# Mutating a minibinder against antirestriction protein KlcA

The target was the antirestriction protein KlcA from Enterobacteriaceae: MVFESMLYQQMKGLCREYRGAYWLMWELSNGGFYMAPGRRDEMLNIEAMNYFSGQMSADAAGITACLYLYSHLSFHTEGADQERFSRLYHSLRDWACEHDEKEAILAAID

The binder started as this sequence: DKTPIKEVDLTKEEVEEIVSRLRKLSESELRSKMKENIDIMFEDPSMFPEELIIIALILALLEQSQ

Co-folded model of the target and the binder:
Amino acid sequence: MVFESMLYQQMKGLCREYRGAYWLMWELSNGGFYMAPGRRDEMLNIEAMNYFSGQMSADAAGITACLYLYSHLSFHTEGADQERFSRLYHSLRDWACEHDEKEAILAAID
Amino acid sequence: DKTPIKEVDLTKEEVEEIVSRLRKLSESELRSKMKENIDIMFEDPSMFPEELIIIALILALLEQSQ
Repeated sequence: MVFESMLYQQMKGLCREYRGAYWLMWELSNGGFYMAPGRRDEMLNIEAMNYFSGQMSADAAGITACLYLYSHLSFHTEGADQERFSRLYHSLRDWACEHDEKEAILAAID
Repeated sequence: DKTPIKEVDLTKEEVEEIVSRLRKLSESELRSKMKENIDIMFEDPSMFPEELIIIALILALLEQSQ
């Protein structure tokens, strides 16, 4: 299959090894949301468009993919929708700054 | 903290079927459908996971055509 969700496409762009379709949706205490592959502790090899290359857990990779997706959607929408996706981006980014793998996540989205 | 709210279990076949239906739409129809799904996502939070997936698929198709 060549095309799947934009989230799945972001994962395939970040990690050529990704093959799963099972996802967990998470609501954050700060009001944010993200989705990540259900095998949270599985380590994935990530190659981001900013030339980041390294390993992160499936959970961290899902956070990374959602950050790219929300940013991309904020550039492709206007007005209230743009503000909503920007808010989702910043809420998830704040969460990522306190994640155990924050260095890898922040490097991948730099 | 975070709380799991939904498990999304999409098979490869299910995603292929959704993409197949979306590929039949013109660029303008895809953009209109993306806006409709965005509106639903923010009006009904229980639909957030399903709508986000559809929105992401539409965006990927639009970018592929460029």

All structures here were computed, and so was every verdict on whether a mutation strengthened binding, weakened it or left it alone; nothing was measured.

## D9Y

The first variant put tyrosine in place of D9, which sat on the binder's strand against the target's Y22. Predicted affinity stayed about level. The new ring leaned on that same Y22, apparently adding little, and the starting sequence remained the working design.

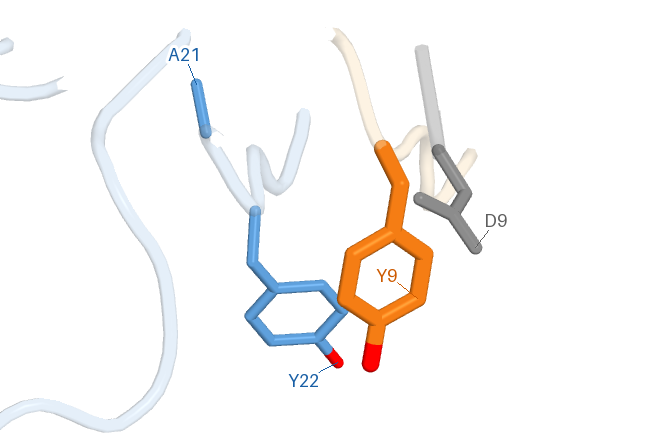
D9Y beside target residues A21 and Y22, with the old side chain in gray, the new one in orange and the target's residues in blue. Here and below, any dashes link polar atoms that lie close in one sampled model; the discussion ignores those that don't recur across predictions.

## E16W/R23L/F48D

In the binder's first helix, E16 had no steady partner and R23 touched the target's F3. F48, in the third helix, lay against target M25, F33 and L88. With all three mutated, predicted affinity fell sharply, and the binder could not be placed reliably. A charge among those hydrophobic residues was a plausible cause, though the mutations were not separated.

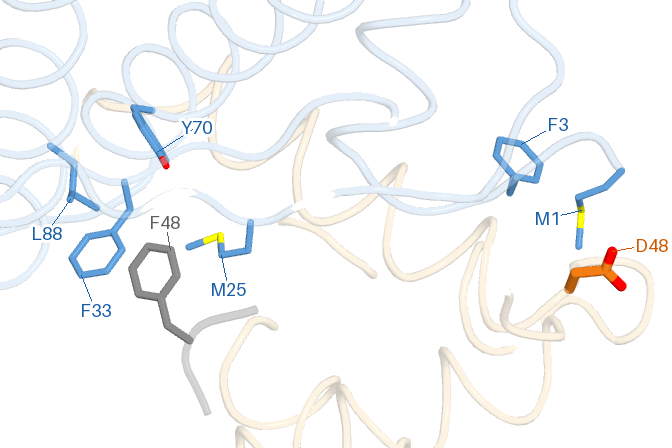
F48D, overlaid on the earlier design's pose, near target residues including M25, F33 and L88.

## F42E

Over on the second helix, F42 rested on the target's R84, F85 and L88. When it became glutamate, predicted affinity fell, and no dependable binding pose emerged. You might have expected glutamate to pair with R84, but losing a ring against F85 and L88 probably mattered more.

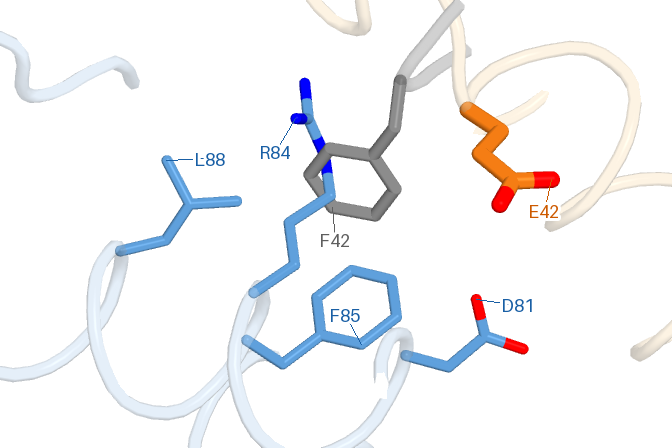
F42E with target residues D81, R84, F85 and L88.

## K12M/V19A/F42I

Here F42 faced the same patch as isoleucine, while two first-helix residues also changed: K12, which grazed target E4, and V19, which touched target F3. The result was a large fall in predicted affinity. The pose was too uncertain to read. Isoleucine may have been a poor substitute for a flat ring, but either companion could have contributed.

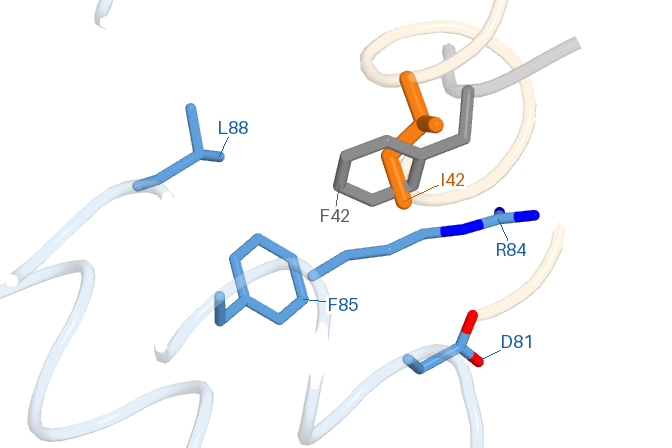
F42I alongside the target's D81, R84, F85 and L88.

## D9Y/P49A

D9Y returned beside target Y22, now paired with alanine at P49, a third-helix residue touching target M25. Predicted affinity rose, and this became the working design. Y9 contacted the target's G20 and Y22, while A49 kept M25 and reached target M35, as did binder L52. Since D9Y alone had been neutral, P49A or the combination seemed responsible; perhaps removing proline let the helix settle more comfortably.

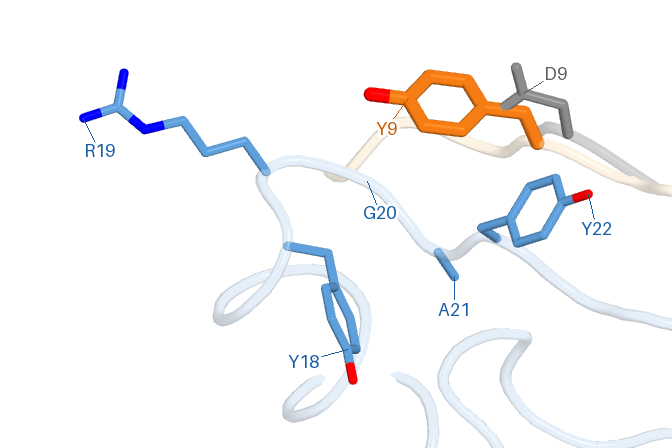
D9Y next to the target stretch from Y18 to Y22.

## I38G

I38, on the binder's second helix, lay against target F85. Replacing it with glycine sent predicted affinity steeply down and left no trustworthy pose. Glycine offers no side chain for packing and also tends to loosen helices, so the damage could have come by either route.

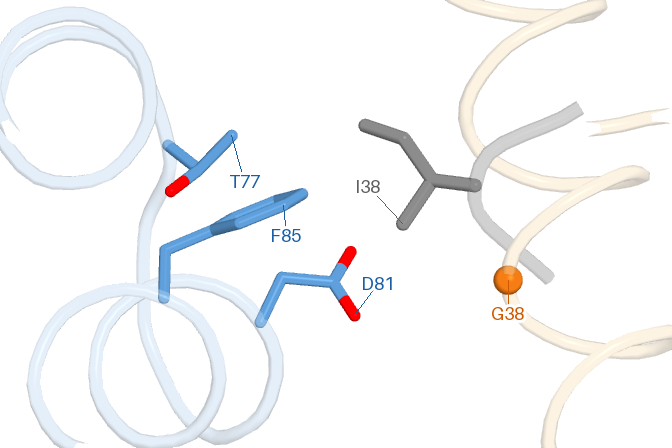
I38G, superimposed on the earlier design's pose, with target residues T77, D81 and F85.

## K2M/A49W/A60Y

The strand's K2 had several jobs: it lay along target W26, L28, Y34 and W95, hydrogen-bonded to Y34 and formed a salt bridge with D59. In the third helix, A49 touched target M25 and M35, and A60 touched target E4 and Y8.

Predicted affinity fell with these mutations. M2 kept the tryptophans but lost both polar interactions, and the neighboring backbone bonds to target E27 and S29 disappeared. W49 retained only M25, and Y60 only Y8. The strand's end seemed to have loosened, although the bulky helix substitutions may also have hurt.

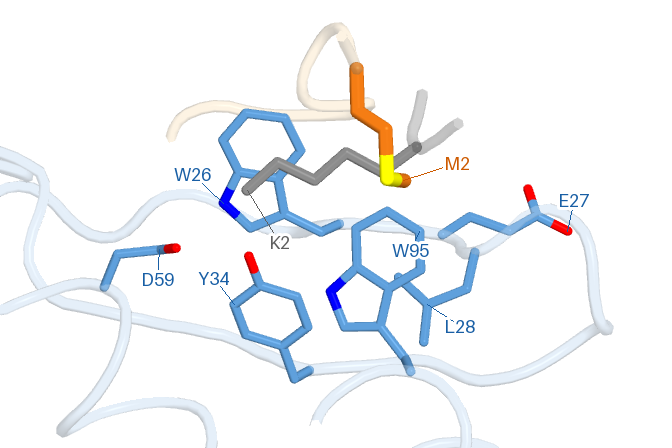
K2M among target residues including W26, Y34, D59 and W95.

## L59V

This variant shortened L59, which met the target's H72 and L73 from the third helix. Predicted affinity dropped. Valine only brushed those residues, suggesting that the position needed leucine's longer reach.

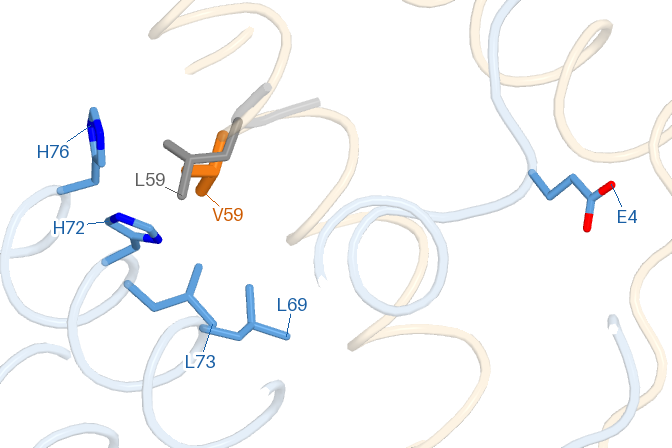
L59V facing target residues including L69, H72, L73 and H76.

## P45Y/A56M

Both mutations enlarged third-helix residues: P45, which skimmed target M25, and A56, which sat on target L69. Predicted affinity fell a long way. Yet Y45 reached target F33 and M56 added target L7. Meanwhile, the binder's first helix lost contacts with target R16 and Y8. Extra bulk or the missing proline may have disturbed the fit, but the contacts did not settle the matter.

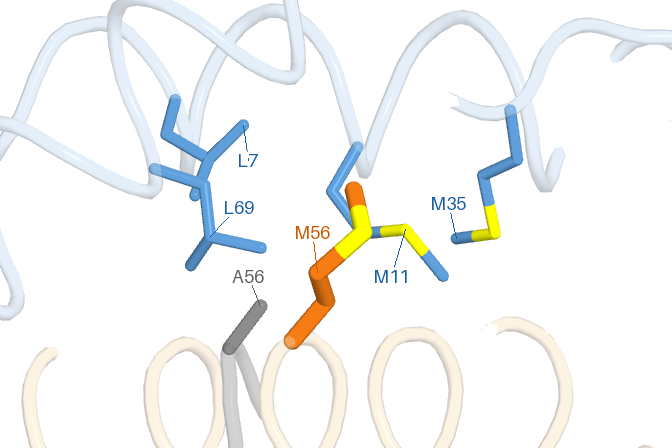
A56M with the target's L7, M11, M35 and L69.

## E7M/L57F

On the strand, E7 touched target Y22 and L24 and hydrogen-bonded to Y22; on the third helix, L57 touched target Y8. Mutating both made little difference to predicted affinity. M7 kept the packing without the hydrogen bond, and F57 met target L7 instead of Y8. These exchanges may have balanced out, and neither was kept.

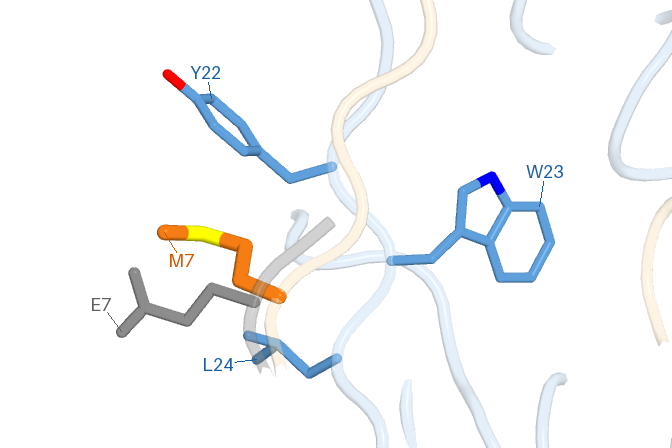
E7M beside target residues Y22, W23 and L24.

## V8I/L10I/F48A

V8 and L10 held the binder's strand to target W23 and A21 through backbone hydrogen bonds. Both became isoleucine, while F48, against target M25, F33 and L88, became alanine. Predicted affinity went up, and all three mutations entered the working design.

Both isoleucines kept their backbone bonds and added side-chain packing on W23. A48 scarcely reached M25, but binder M41 now touched target F33. The strand's added hydrophobic contact plausibly helped, though no mutation was isolated. Notice that the F48 ring was dispensable here, so its loss alone was an unlikely explanation for the earlier F48D variant.

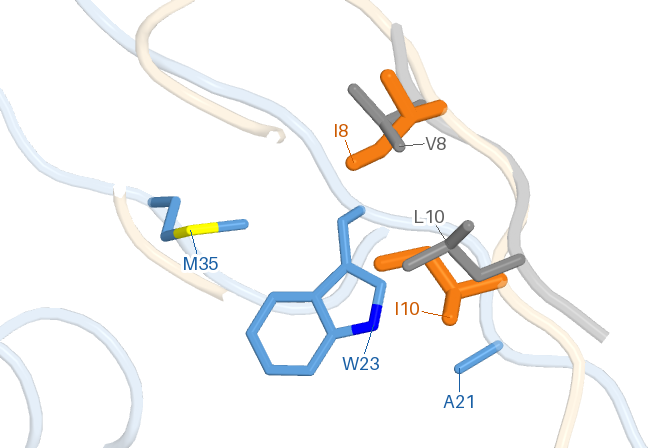
V8I/L10I with target residues A21, W23 and M35.

## D1N/K2R/P4L

At the binder's N terminus, D1 hydrogen-bonded through its backbone to target S29, K2 engaged target W26, Y34, D59 and W95, and P4 touched W26. Changing all three raised predicted affinity, giving a new working design. N1 and R2 preserved their predecessors' interactions, salt bridge included, while L4 covered target L24 as well as W26. That wider coverage was one possible reason, but the credit belonged to the set.

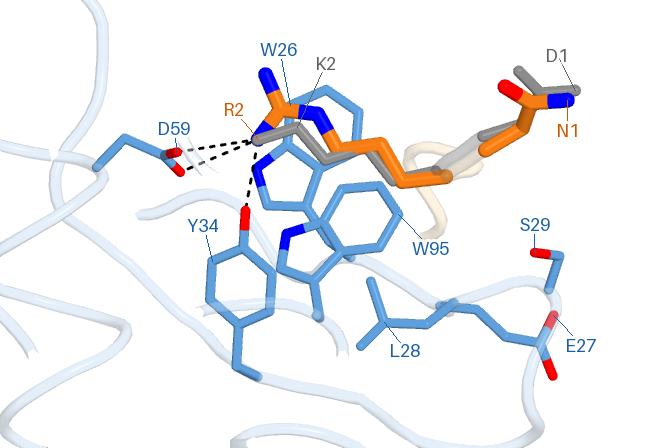
D1N/K2R near target residues including W26, S29, Y34, D59 and W95.

## F42Y

This mutation added just a hydroxyl to F42, still seated on target R84, F85 and L88. Predicted affinity declined. Tyrosine held on to R84 alone, and the third helix lost contacts with target H76. The polar tip may have drawn the ring away from the hydrophobic patch.

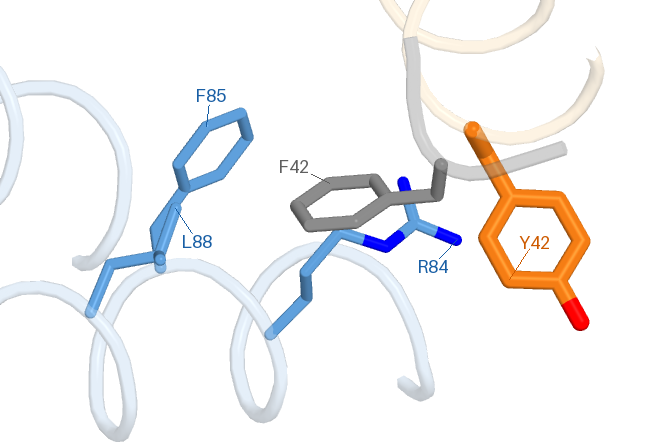
F42Y and the target's R84, F85 and L88.

## T3R

The strand's T3 paired with target E27 backbone to backbone. With arginine there, predicted affinity was essentially unchanged. R3 kept that bond and added a salt bridge to E27, but such pairs often barely repay the cost of shedding water. The working design kept threonine.

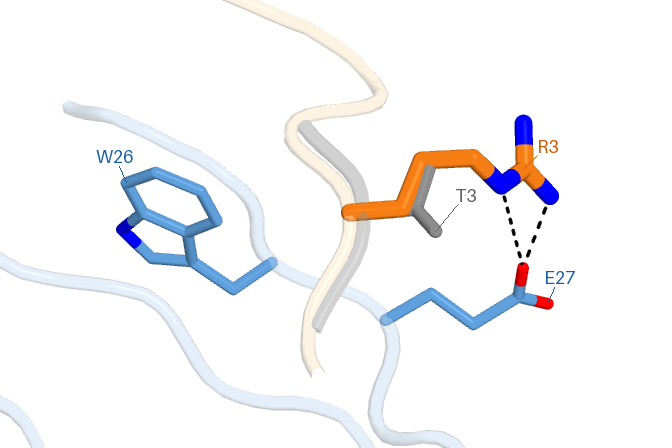
T3R next to target residues W26 and E27.

## I5V

Farther along the strand, I5 made a backbone bond to target M25 and touched M25, W26 and E27. Trimming it to valine brought a rise in predicted affinity, and the mutation was carried forward. V5 retained everything except the W26 contact, while binder Y9 gained a hydrogen bond to the backbone of target G20. The smaller side chain perhaps let the whole strand seat better.

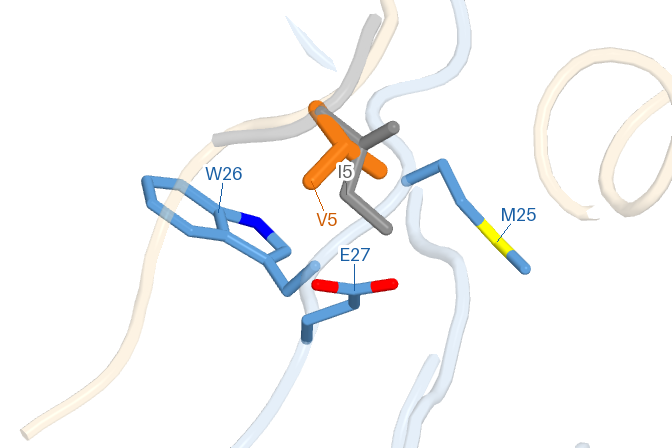
I5V against the target's M25, W26 and E27.

## E27T/P45K

The binder's own E27, in the second helix, had no steady contact with the target, and by now neither did P45 in the third. Mutating the pair lowered predicted affinity. T27 stayed clear of the target, K45 only grazed target M25 and F33, and binder L52 lost target Y70, which hinted at an indirect effect on the third helix.

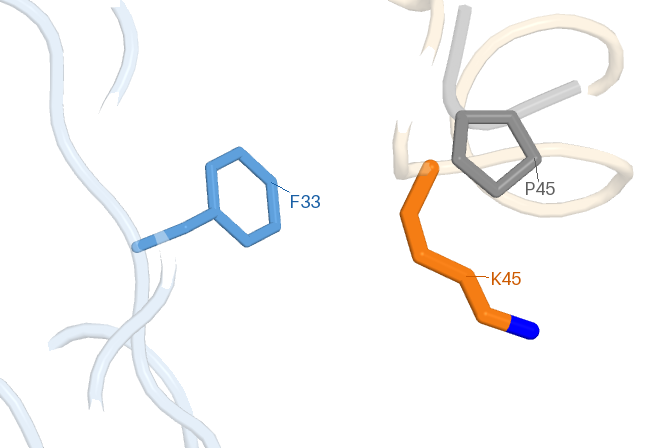
P45K near target residue F33.

## K12E/M34F/I53T

This variant altered each helix. K12 touched target M11 and made a backbone bond to R19, M34 skimmed target L73 and H76, and I53 rested on target F3 and M35. Predicted affinity plunged, and the binder shifted position. E12 formed a salt bridge with the target's K12 and F34 met target L73 and T77, but T53 lost both hydrophobic partners and Y9 let go of target G20. The new contacts apparently could not replace the old ones, whichever mutation caused the shift.

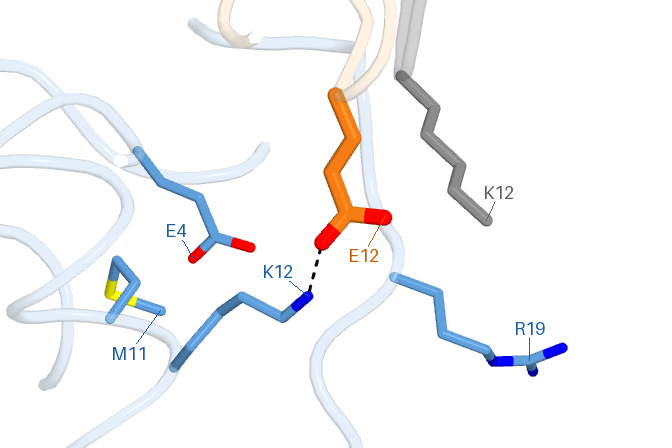
Binder mutation K12E with the target's E4, M11, K12 and R19.

## E13I/F42W/I53V

E13, in the first helix, lightly brushed target R19. F42 still lay on target R84, F85 and L88, and I53 on target F3 and M35. Predicted affinity held roughly steady, so the working design stood. W42 kept the whole patch and hydrogen-bonded to target D81, V53 kept only M35, and I13 had no stable partner. Tryptophan seemed tolerated, although gains and losses may have cancelled.

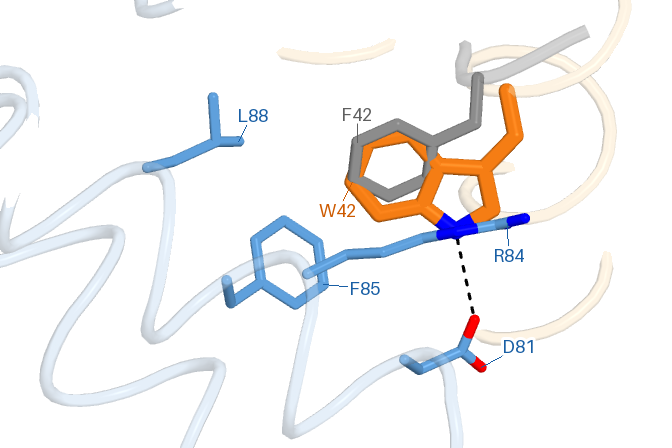
F42W among target residues D81, R84, F85 and L88.

## P45K

Here P45, which had no lasting target contact, became lysine on its own. Predicted affinity fell. Lysine found no steady partner either, and binder L52 again lost target Y70. This mutation could therefore account for the E27T/P45K result, perhaps because proline helped shape the beginning of the third helix.

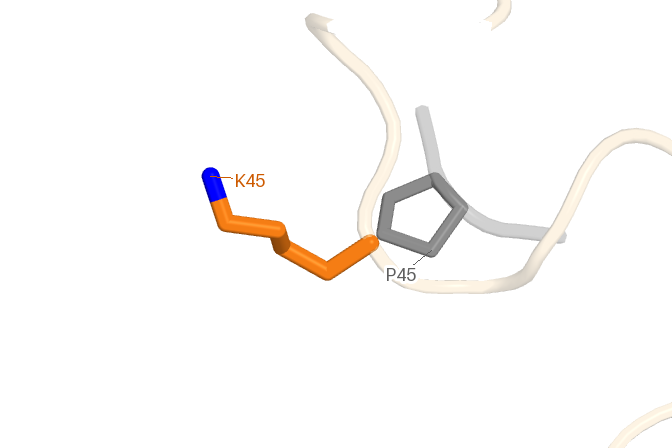
P45K, with no target residue close enough to be drawn.

## D1N/K2R/P4L/I5V/V8I/D9Y/L10I/F48A/P49A

The best design overall was the working design left by I5V, with predicted affinity far above the start and a confidently modelled interface. Its sequence was: NRTLVKEIYITKEEVEEIVSRLRKLSESELRSKMKENIDIMFEDPSMAAEELIIIALILALLEQSQ

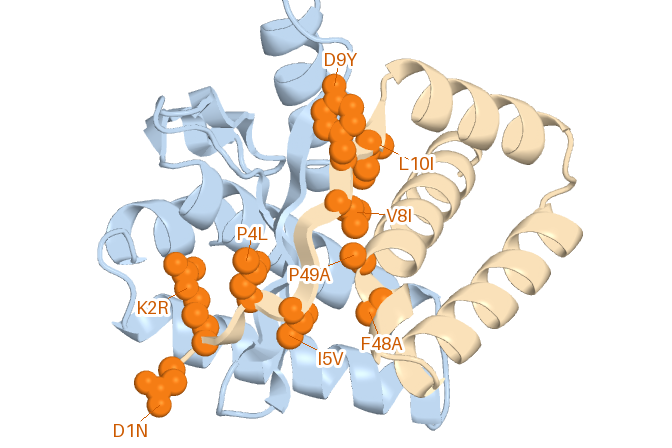
The whole final complex, with the target in pale blue, the binder in pale orange and side chains that differ from the start as orange spheres.

So what did KlcA want from a binder? The predictions favored a strand whose backbone paired with target A21, W23, M25 and E27. At binder position 2, they favored a long, positive side chain that could lie along target W26 and W95 and reach D59. Hydrophobic residues suited much of the remaining strand: valine at 5 and, as parts of combined mutations, leucine at 4 and isoleucine at 8 and 10.

On the helices, the predictions favored binder I38 against target F85, phenylalanine or possibly tryptophan at 42 against target R84, F85 and L88, and leucine at 59 against target H72 and L73. Alanine served at binder positions 48 and 49, while hydrophobic L52 and I53 covered target M35.

They argued against glycine at 38, glutamate or tyrosine at 42, valine at 59 and replacing the proline at 45. Less certainly, because other mutations came along, they disfavored losing the charge at 2, adding charge at 48, polarity at 53 and bulk at 49, 56 or 60.